The surface to keep in mind is a patch on the target where two strands lie open, offering small and greasy side chains with an acid set among them, and where the neighbouring loops add positive charge and an aromatic ring. The target is the sulfur carrier protein ThiS from a Terriglobia bacterium, a small protein that carries sulfur for making thiamin. The binder is a nanobody, a single antibody domain whose three loops, CDR1, CDR2 and CDR3, do most of the reaching. Nothing here has been tested at the bench: the structures are modelled, and so is every effect on binding.

The target's sequence: MSGKRTNSIEIVLNGERKSVRPELTLVELLQELEIDPARVAVELDRFIVRAPEWAQTRLHDGAEVEIVQFVGGG

The starting nanobody: QVQLVETGGGLVQPGGSLRLSCTASGFTIRKHMMTWYRQAPGKQRELVAVIFSNGDDTNYTDSVRGRFTISRDNTKNMVYLQMNSLKPEDTAVYYCNVRPRNSWGQGTQVTVSS

Modelled complex:
Amino acid sequence: MSGKRTNSIEIVLNGERKSVRPELTLVELLQELEIDPARVAVELDRFIVRAPEWAQTRLHDGAEVEIVQFVGGG
Amino acid sequence: QVQLVETGGGLVQPGGSLRLSCTASGFTIRKHMMTWYRQAPGKQRELVAVIFSNGDDTNYTDSVRGRFTISRDNTKNMVYLQMNSLKPEDTAVYYCNVRPRNSWGQGTQVTVSS
Repeated sequence: MSGKRTNSIEIVLNGERKSVRPELTLVELLQELEIDPARVAVELDRFIVRAPEWAQTRLHDGAEVEIVQFVGGG
Repeated sequence: QVQLVETGGGLVQPGGSLRLSCTASGFTIRKHMMTWYRQAPGKQRELVAVIFSNGDDTNYTDSVRGRFTISRDNTKNMVYLQMNSLKPEDTAVYYCNVRPRNSWGQGTQVTVSS
């Protein structure tokens, strides 16, 4: 039987490790976090990724993701 | 050791201007997302402005857009917040923050009062 480790990758989200499925997109990540995308800024590996690109931006193992929100406290 | 020190706050009348400075030590800001937050009495800390890791792209919360400008000087390892057309609702302690390290200083008080 295959182990569950082949069905996940590790990312660093806002400085904390998180297991997610392989090929997860930024839009799917925001959906899983229940974050309203209207007022957020996202960097992947220190590069800005703008909203039109989120649906096609897939996370790799070891990805560093920073999400900041303008509509809520910190 | 990472340290952020905010300066430039003070008492100002409505319509006035202040320029806040954030001096970073223990790391170089060049490759980091730098942000300004503020916290008014009885409220949660809120994001005000961000300058992205590329050093050129910026964004702002709606209530300050067009009035506040974030900028950086990589040679001095400093981040600035130019605040124009200040309003009483801008009264808060302002904090500089770096990501992903998520380090904070003690902040600098801005008071806008007639």

Residues are numbered straight along each chain, not by an antibody scheme.

In the starting model, the nanobody's CDR2 sits at the centre. Its Phe52 lies against the target's Ala41, Glu43 and Ile48. Its Ser53 hydrogen-bonds to the target's Glu43 through both backbone and side chain, and also touches the target's Arg46. Its Asp57 forms a salt bridge with the target's Arg50. From CDR1, Met33 rests on Glu43 and Val68 of the target, and Lys31 makes a backbone hydrogen bond to Arg46. From CDR3, Arg99 pairs with the target's Glu66. Framework residue Leu47 covers the target's Val68 and Phe70.

We begin in CDR2 with Ser53→Asn. As long as this swap is included, the binder is predicted to underperform the best design so far, here the starting one, by a wide margin. Ser53 is the residue with the double hold on the target's Glu43. With Asn53, the model does not settle on a reliable arrangement, so we can't read off replacement contacts. Asn is polar too, but bulkier, and a tight fit may be the problem. The starting design stays in place.

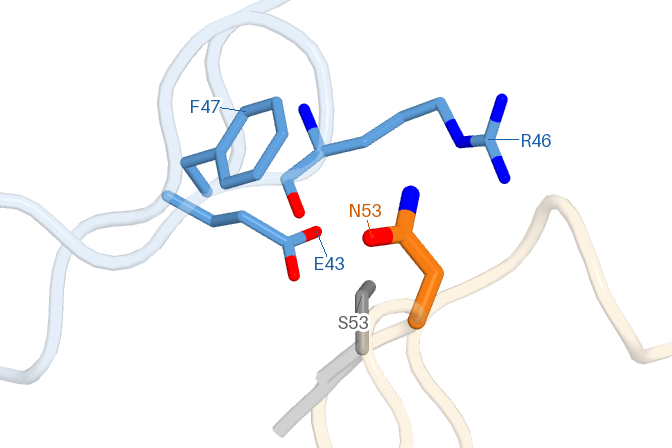
Ser53→Asn in close-up, old side chain gray and new one orange, with the target's Glu43, Arg46 and Phe47 in blue. The close-ups each come from a single predicted structure, whose polar contacts are dashed; the text goes by what most predictions agree on, which may be fewer bonds.

Same position, now Ser53→His. Versus the best design so far, this variant is probably much the weaker binder. The serine's contacts with the target's Glu43 and Arg46 are again the ones at stake, and again the new side chain can't be placed with any assurance. His brings a ring where there was a very small group, so size is a reasonable suspect. We go on from the starting design.

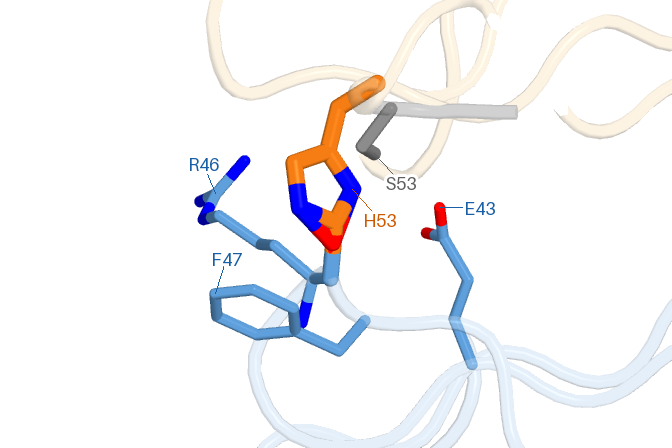
Ser53→His in close-up, with the target's Glu43, Arg46 and Phe47.

Next is Ser53→Thr, the gentlest-looking change, since Thr keeps the hydroxyl and adds one methyl group. Against the target, it is predicted to make for a far worse binder. Serine's hydrogen bonds to Glu43 have no dependable counterpart in the model of Thr53. Keeping the hydroxyl is evidently not enough in this prediction, and the extra bulk may be what costs. The starting design is still the one to build on.

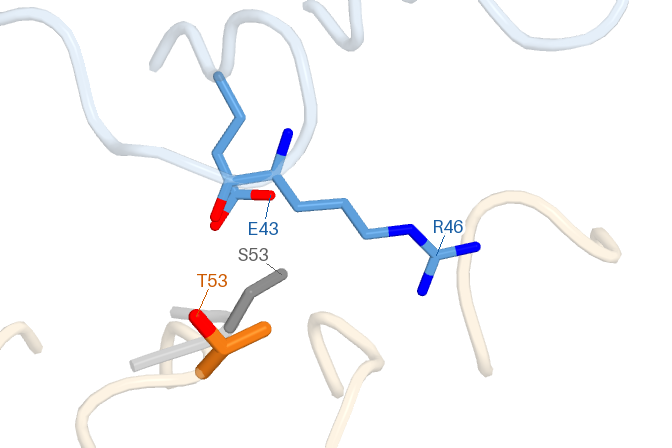
Ser53→Thr, the variant laid onto the earlier design's pose, with the target's Glu43 and Arg46.

Now the swap goes smaller: Ser53→Ala. Per the model, it probably leaves recognition of the target about as it was. Ala53 keeps the backbone hydrogen bond to the target's Glu43 and the contact with Arg46; only the side chain's own hydrogen bond to Glu43 is gone. Nearby, the binder's Asn54 gains a side-chain hydrogen bond to the backbone of the target's Arg46 and touches Phe47, while the binder's Tyr60 loses a backbone hydrogen bond to the target's Arg39. The likely reading is that a small residue is tolerated here, with or without a hydroxyl. A tie doesn't displace the best design so far, so Ser53 stays.

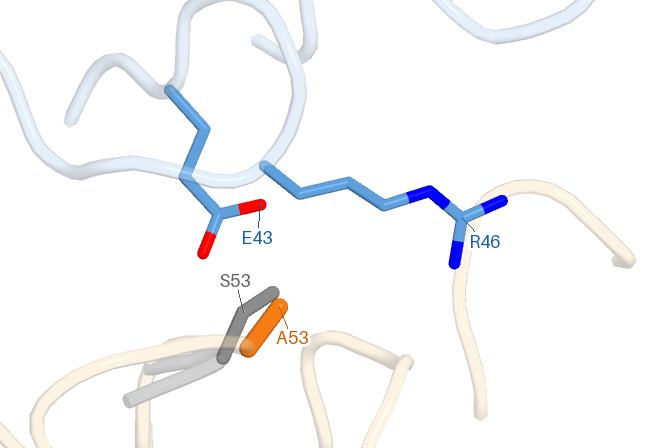
Ser53→Ala in close-up, with the target's Glu43 and Arg46.

Over to CDR3, and Arg99→Lys. Under this swap, binding to the target is predicted to be essentially unaffected. Arg99 has a salt bridge with the target's Glu66. Lys99 keeps the positive charge but only grazes Glu66 and Val68, and Tyr60's backbone hydrogen bond to the target's Arg39 disappears as well. Losing that much contact at so little predicted cost suggests the salt bridge isn't contributing much. Arg99 is retained for now.

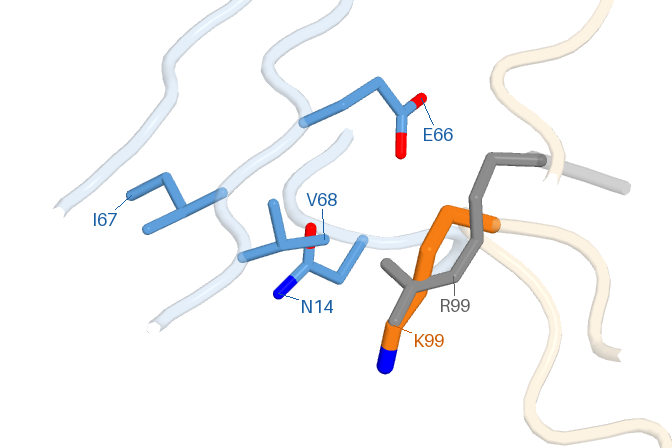
Arg99→Lys in close-up, with the target's Asn14, Glu66, Ile67 and Val68.

Back in CDR2, we try Phe52→Arg. As long as this swap is included, the binder is expected to fall far short of the best design so far. Phe52 lays an aromatic ring against the target's Ala41, Glu43 and Ile48. Arg52 has an acid within reach in Glu43, yet the model offers no trustworthy placement for it. A charged side chain is probably a poor substitute for a ring beside Ala41 and Ile48. Phe52 remains.

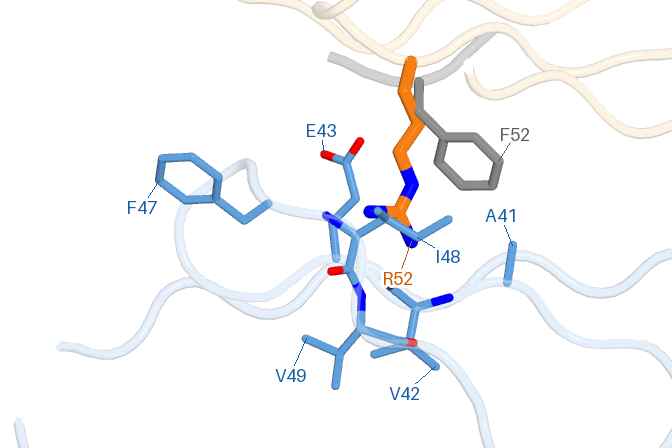
Phe52→Arg, the variant laid onto the earlier design's pose, with the target's Ala41, Val42, Glu43, Phe47, Ile48 and Val49.

Still in CDR2, Asp57→Phe. Versus the best design so far, this variant is probably the weaker binder, by a plain margin rather than a huge one. Asp57 is the salt-bridge partner of the target's Arg50. Phe57 has no charge to offer, and where it ends up is uncertain in the model. The loss of a negative charge facing an arginine is the simplest explanation. Asp57 stays.

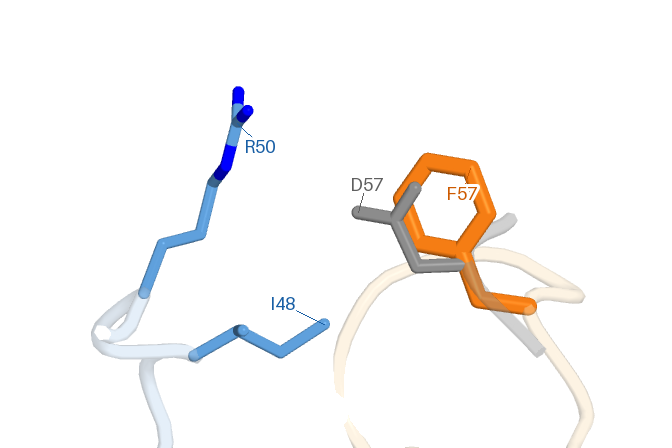
Asp57→Phe in close-up, with the target's Ile48 and Arg50.

We return to position 53 with Ser53→Asp. Against the target, it is predicted to make for a much worse binder. Serine bonds to the target's Glu43; aspartate puts a negative charge next to that same acid. Arg46 is close by and might have compensated, but no reliable set of contacts emerges for Asp53. Repulsion from Glu43 may well add to the problem of size. The starting design carries on.

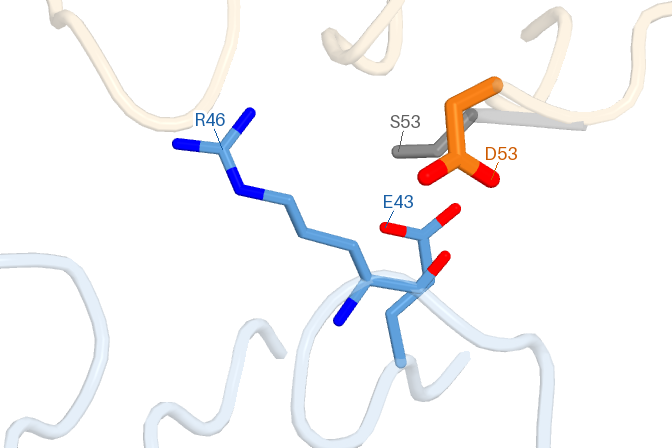
Ser53→Asp, the variant laid onto the earlier design's pose, with the target's Glu43 and Arg46.

In CDR3 again, this time Arg99→Val. Per the model, this swap probably enhances recognition of the target, and by a large margin. The salt bridge to the target's Glu66 is gone; instead Val99 sits against Glu66 and Val68. Around it, the binder's Met33 picks up Glu66 but leaves Val68, Asp57 adds a contact with Ile48, and Pro100 reaches Asn14. There are losses too: Ser53 no longer touches Arg46, and Tyr60 loses its backbone hydrogen bond to Arg39. A compact, nonpolar side chain probably suits the neighbourhood of the target's Val68 better than a long charged one. Val99 is carried forward, and this is the new best design so far.

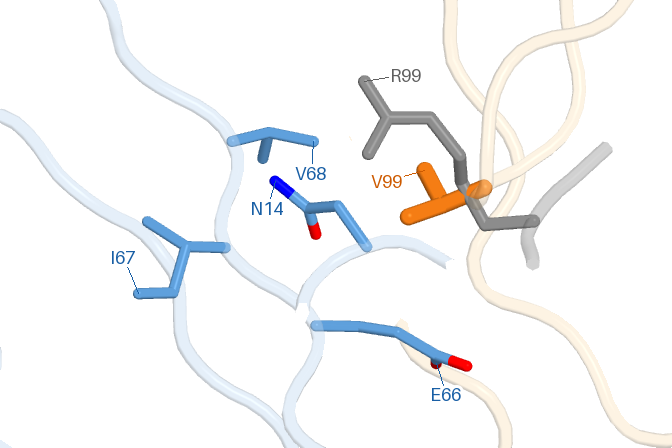
Arg99→Val in close-up, with the target's Asn14, Glu66, Ile67 and Val68.

With Val99 in place, we turn to CDR1 and His32→Leu. Under this swap, binding to the target is predicted to be far worse. In the Val99 design, His32 hydrogen-bonds to the target's Arg46. Leu32 is nonpolar and can't replace that bond with its side chain, and the model gives no firm position for it. The lost polar contact is a likely part of the cost. His32 stays.

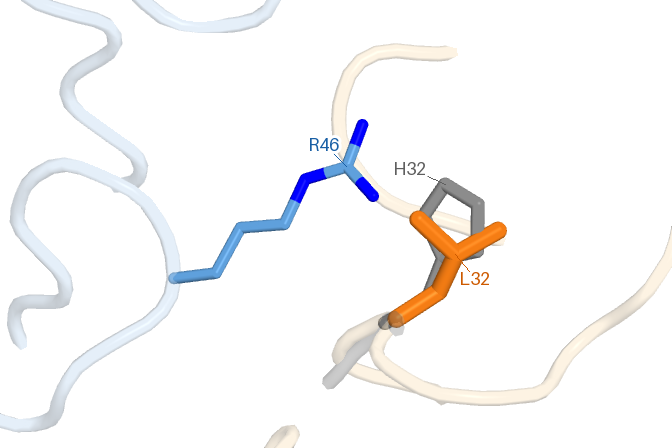
His32→Leu in close-up, with the target's Arg46.

One residue earlier in CDR1 comes Lys31→Tyr. As long as this swap is included, the binder is predicted to outbind the best design so far. In the Val99 design, Lys31 is hardly in contact with the target's Arg46. Tyr31 lies against it. Alongside, His32 gains a hydrogen bond to the target's Glu66, and Met33 gains a backbone hydrogen bond to Glu66 plus a contact with Ala41. Lysine and arginine are both positive, so trading the lysine for an uncharged aromatic probably makes a better neighbour for Arg46. Tyr31 joins Val99 in the new best design so far.

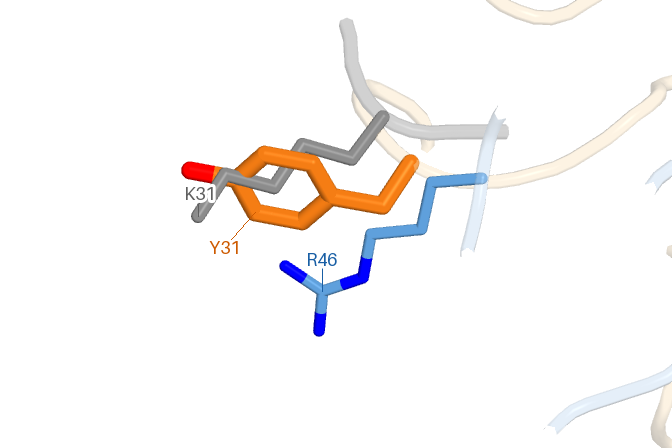
Lys31→Tyr in close-up, with the target's Arg46.

On that design, Phe52→Gln. Versus the best design so far, this variant is probably a much weaker binder. Phe52 still covers the target's Ala41, Glu43 and Ile48. Gln52 is polar but uncharged, and the model leaves its contacts unresolved. Giving up the nonpolar ring is again the likeliest fault. Phe52 is kept.

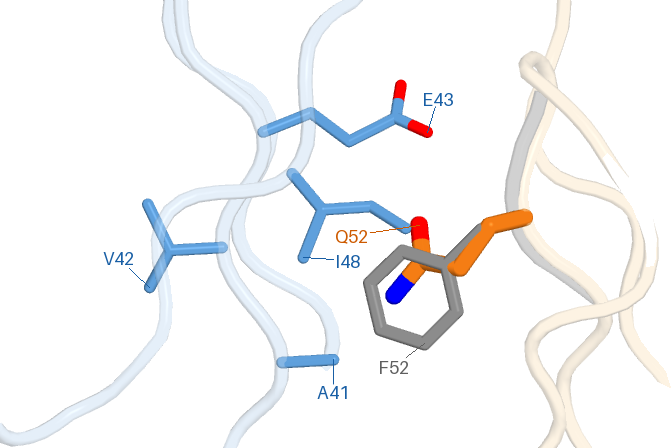
Phe52→Gln in close-up, with the target's Ala41, Val42, Glu43 and Ile48.

Then Asp57→Ala. Against the target, it is predicted to make for a far worse binder. Asp57 now touches the target's Ile48 as well as holding its salt bridge with Arg50. Ala57 keeps no more than a faint brush with Arg50. CDR1 suffers too: the hydrogen bonds from His32 and from Met33's backbone to Glu66 vanish, as does Met33's contact with Ala41. The missing negative charge is the most direct explanation. Asp57 remains.

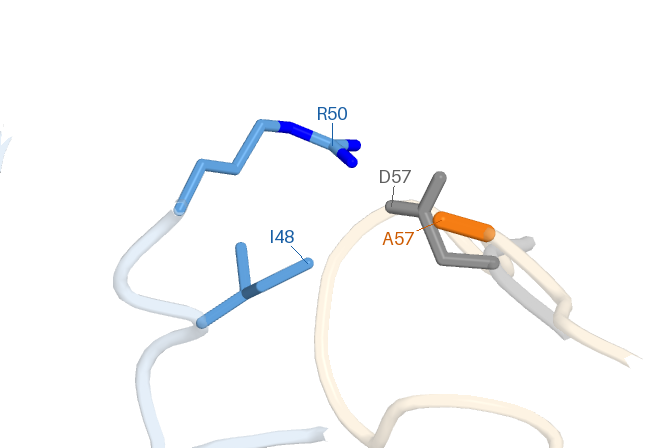
Asp57→Ala in close-up, with the target's Ile48 and Arg50.

Phe52→Arg gets a second hearing, now with Tyr31 and Val99 present. Per the model, it probably impairs recognition of the target, and severely. The ring's contacts with the target's Ala41, Glu43 and Ile48 are given up, and Arg52 still finds no dependable place. The altered surroundings don't rescue it, which fits a position that wants a nonpolar ring. The best design so far is unchanged.

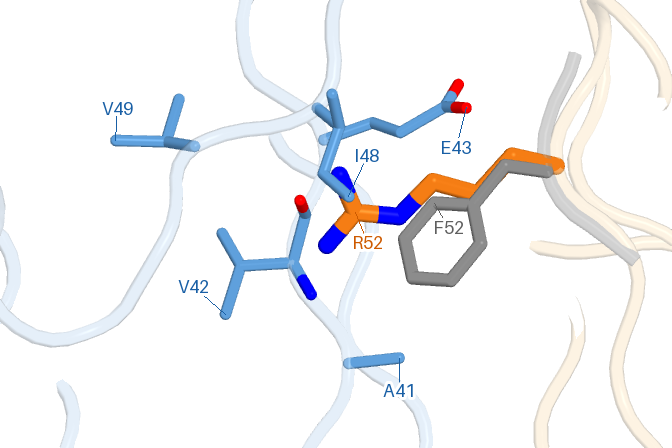
Phe52→Arg, the variant laid onto the earlier design's pose, with the target's Ala41, Val42, Glu43, Ile48 and Val49.

In CDR3, Val99→Pro swaps one compact nonpolar residue for another. Under this swap, binding to the target is predicted to be much worse. Pro99 still rests on the target's Val68 but lets go of Glu66, and the binder's Asp57 loses its contact with Ile48. Those are modest changes for so large a drop, and the contacts don't fully account for it. Val99 stays.

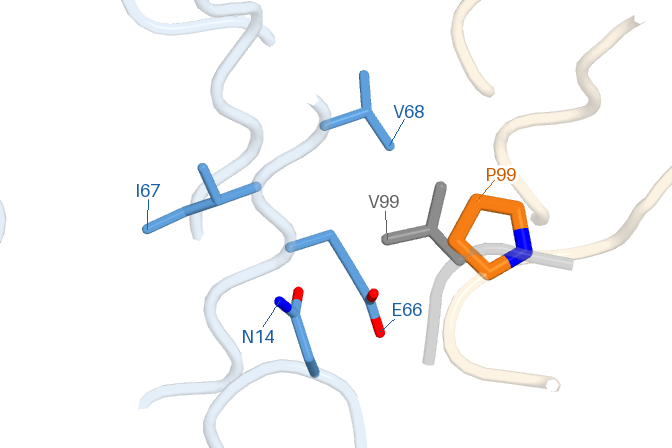
Val99→Pro in close-up, with the target's Asn14, Glu66, Ile67 and Val68.

Right beside it, Pro100→Thr. As long as this swap is included, the binder is predicted to outbind the best design so far. Pro100 touches the target's Asn14; Thr100 touches Gly15 instead. Meanwhile Val99 takes up the contact with Asn14, and the framework's Leu47 adds one with Gln69. The gain may come from this slightly broader contact, though the shifts are small and the cause is unsure. Thr100 is carried forward.

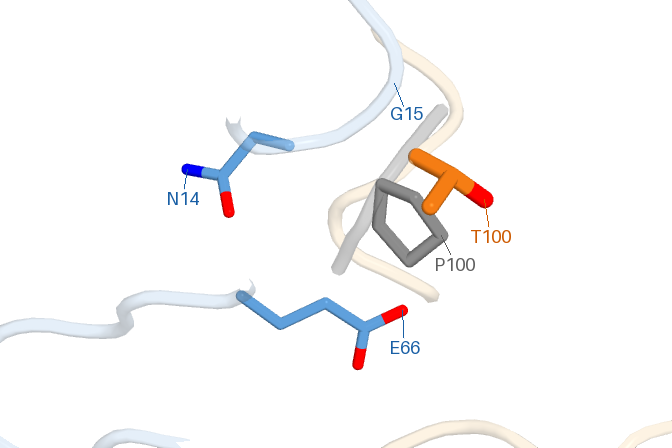
Pro100→Thr in close-up, with the target's Asn14, Gly15 and Glu66.

That makes the overall best the design with Lys31→Tyr/Arg99→Val/Pro100→Thr, predicted to be a far stronger binder than the starting nanobody.

The final sequence: QVQLVETGGGLVQPGGSLRLSCTASGFTIRYHMMTWYRQAPGKQRELVAVIFSNGDDTNYTDSVRGRFTISRDNTKNMVYLQMNSLKPEDTAVYYCNVVTRNSWGQGTQVTVSS

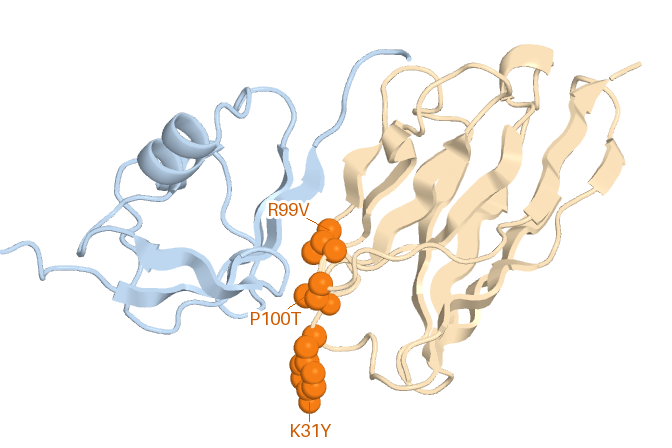
The whole final complex, target in pale blue and binder in pale orange, with the side chains that differ from the start as orange spheres.

So what does this target want from a binder? At the centre, the predictions favor a nonpolar aromatic at position 52, lying over the target's Ala41, Glu43 and Ile48; Arg, tried twice, and Gln both fare badly. Next to it, position 53 should stay small. Ser and Ala come out about even, while Asn, His, Thr and Asp are all predicted to cost a great deal. The backbone hydrogen bond to the target's Glu43 survives in both tolerated versions.

At position 57, keep a negative charge for the target's Arg50, since neither Phe nor Ala makes up for it. At position 32, keep His: in the final model it hydrogen-bonds to the target's Glu66, and Leu, the only alternative tried, is predicted to be much worse. At position 31, an aromatic such as Tyr looks better against the target's Arg46 than another positive charge, on the evidence of a single swap.

In CDR3, a salt bridge to the target's Glu66 looks dispensable. Val is favored at position 99 over Arg, but being compact and nonpolar isn't sufficient, because Pro does poorly there. Thr is favored over Pro at position 100, for reasons the contacts only hint at. The things to avoid, then, are bulk at 53, a polar or charged side chain at 52, and the loss of the acid at 57. All of this is what the model favors, and whether any of these designs binds is still an open question.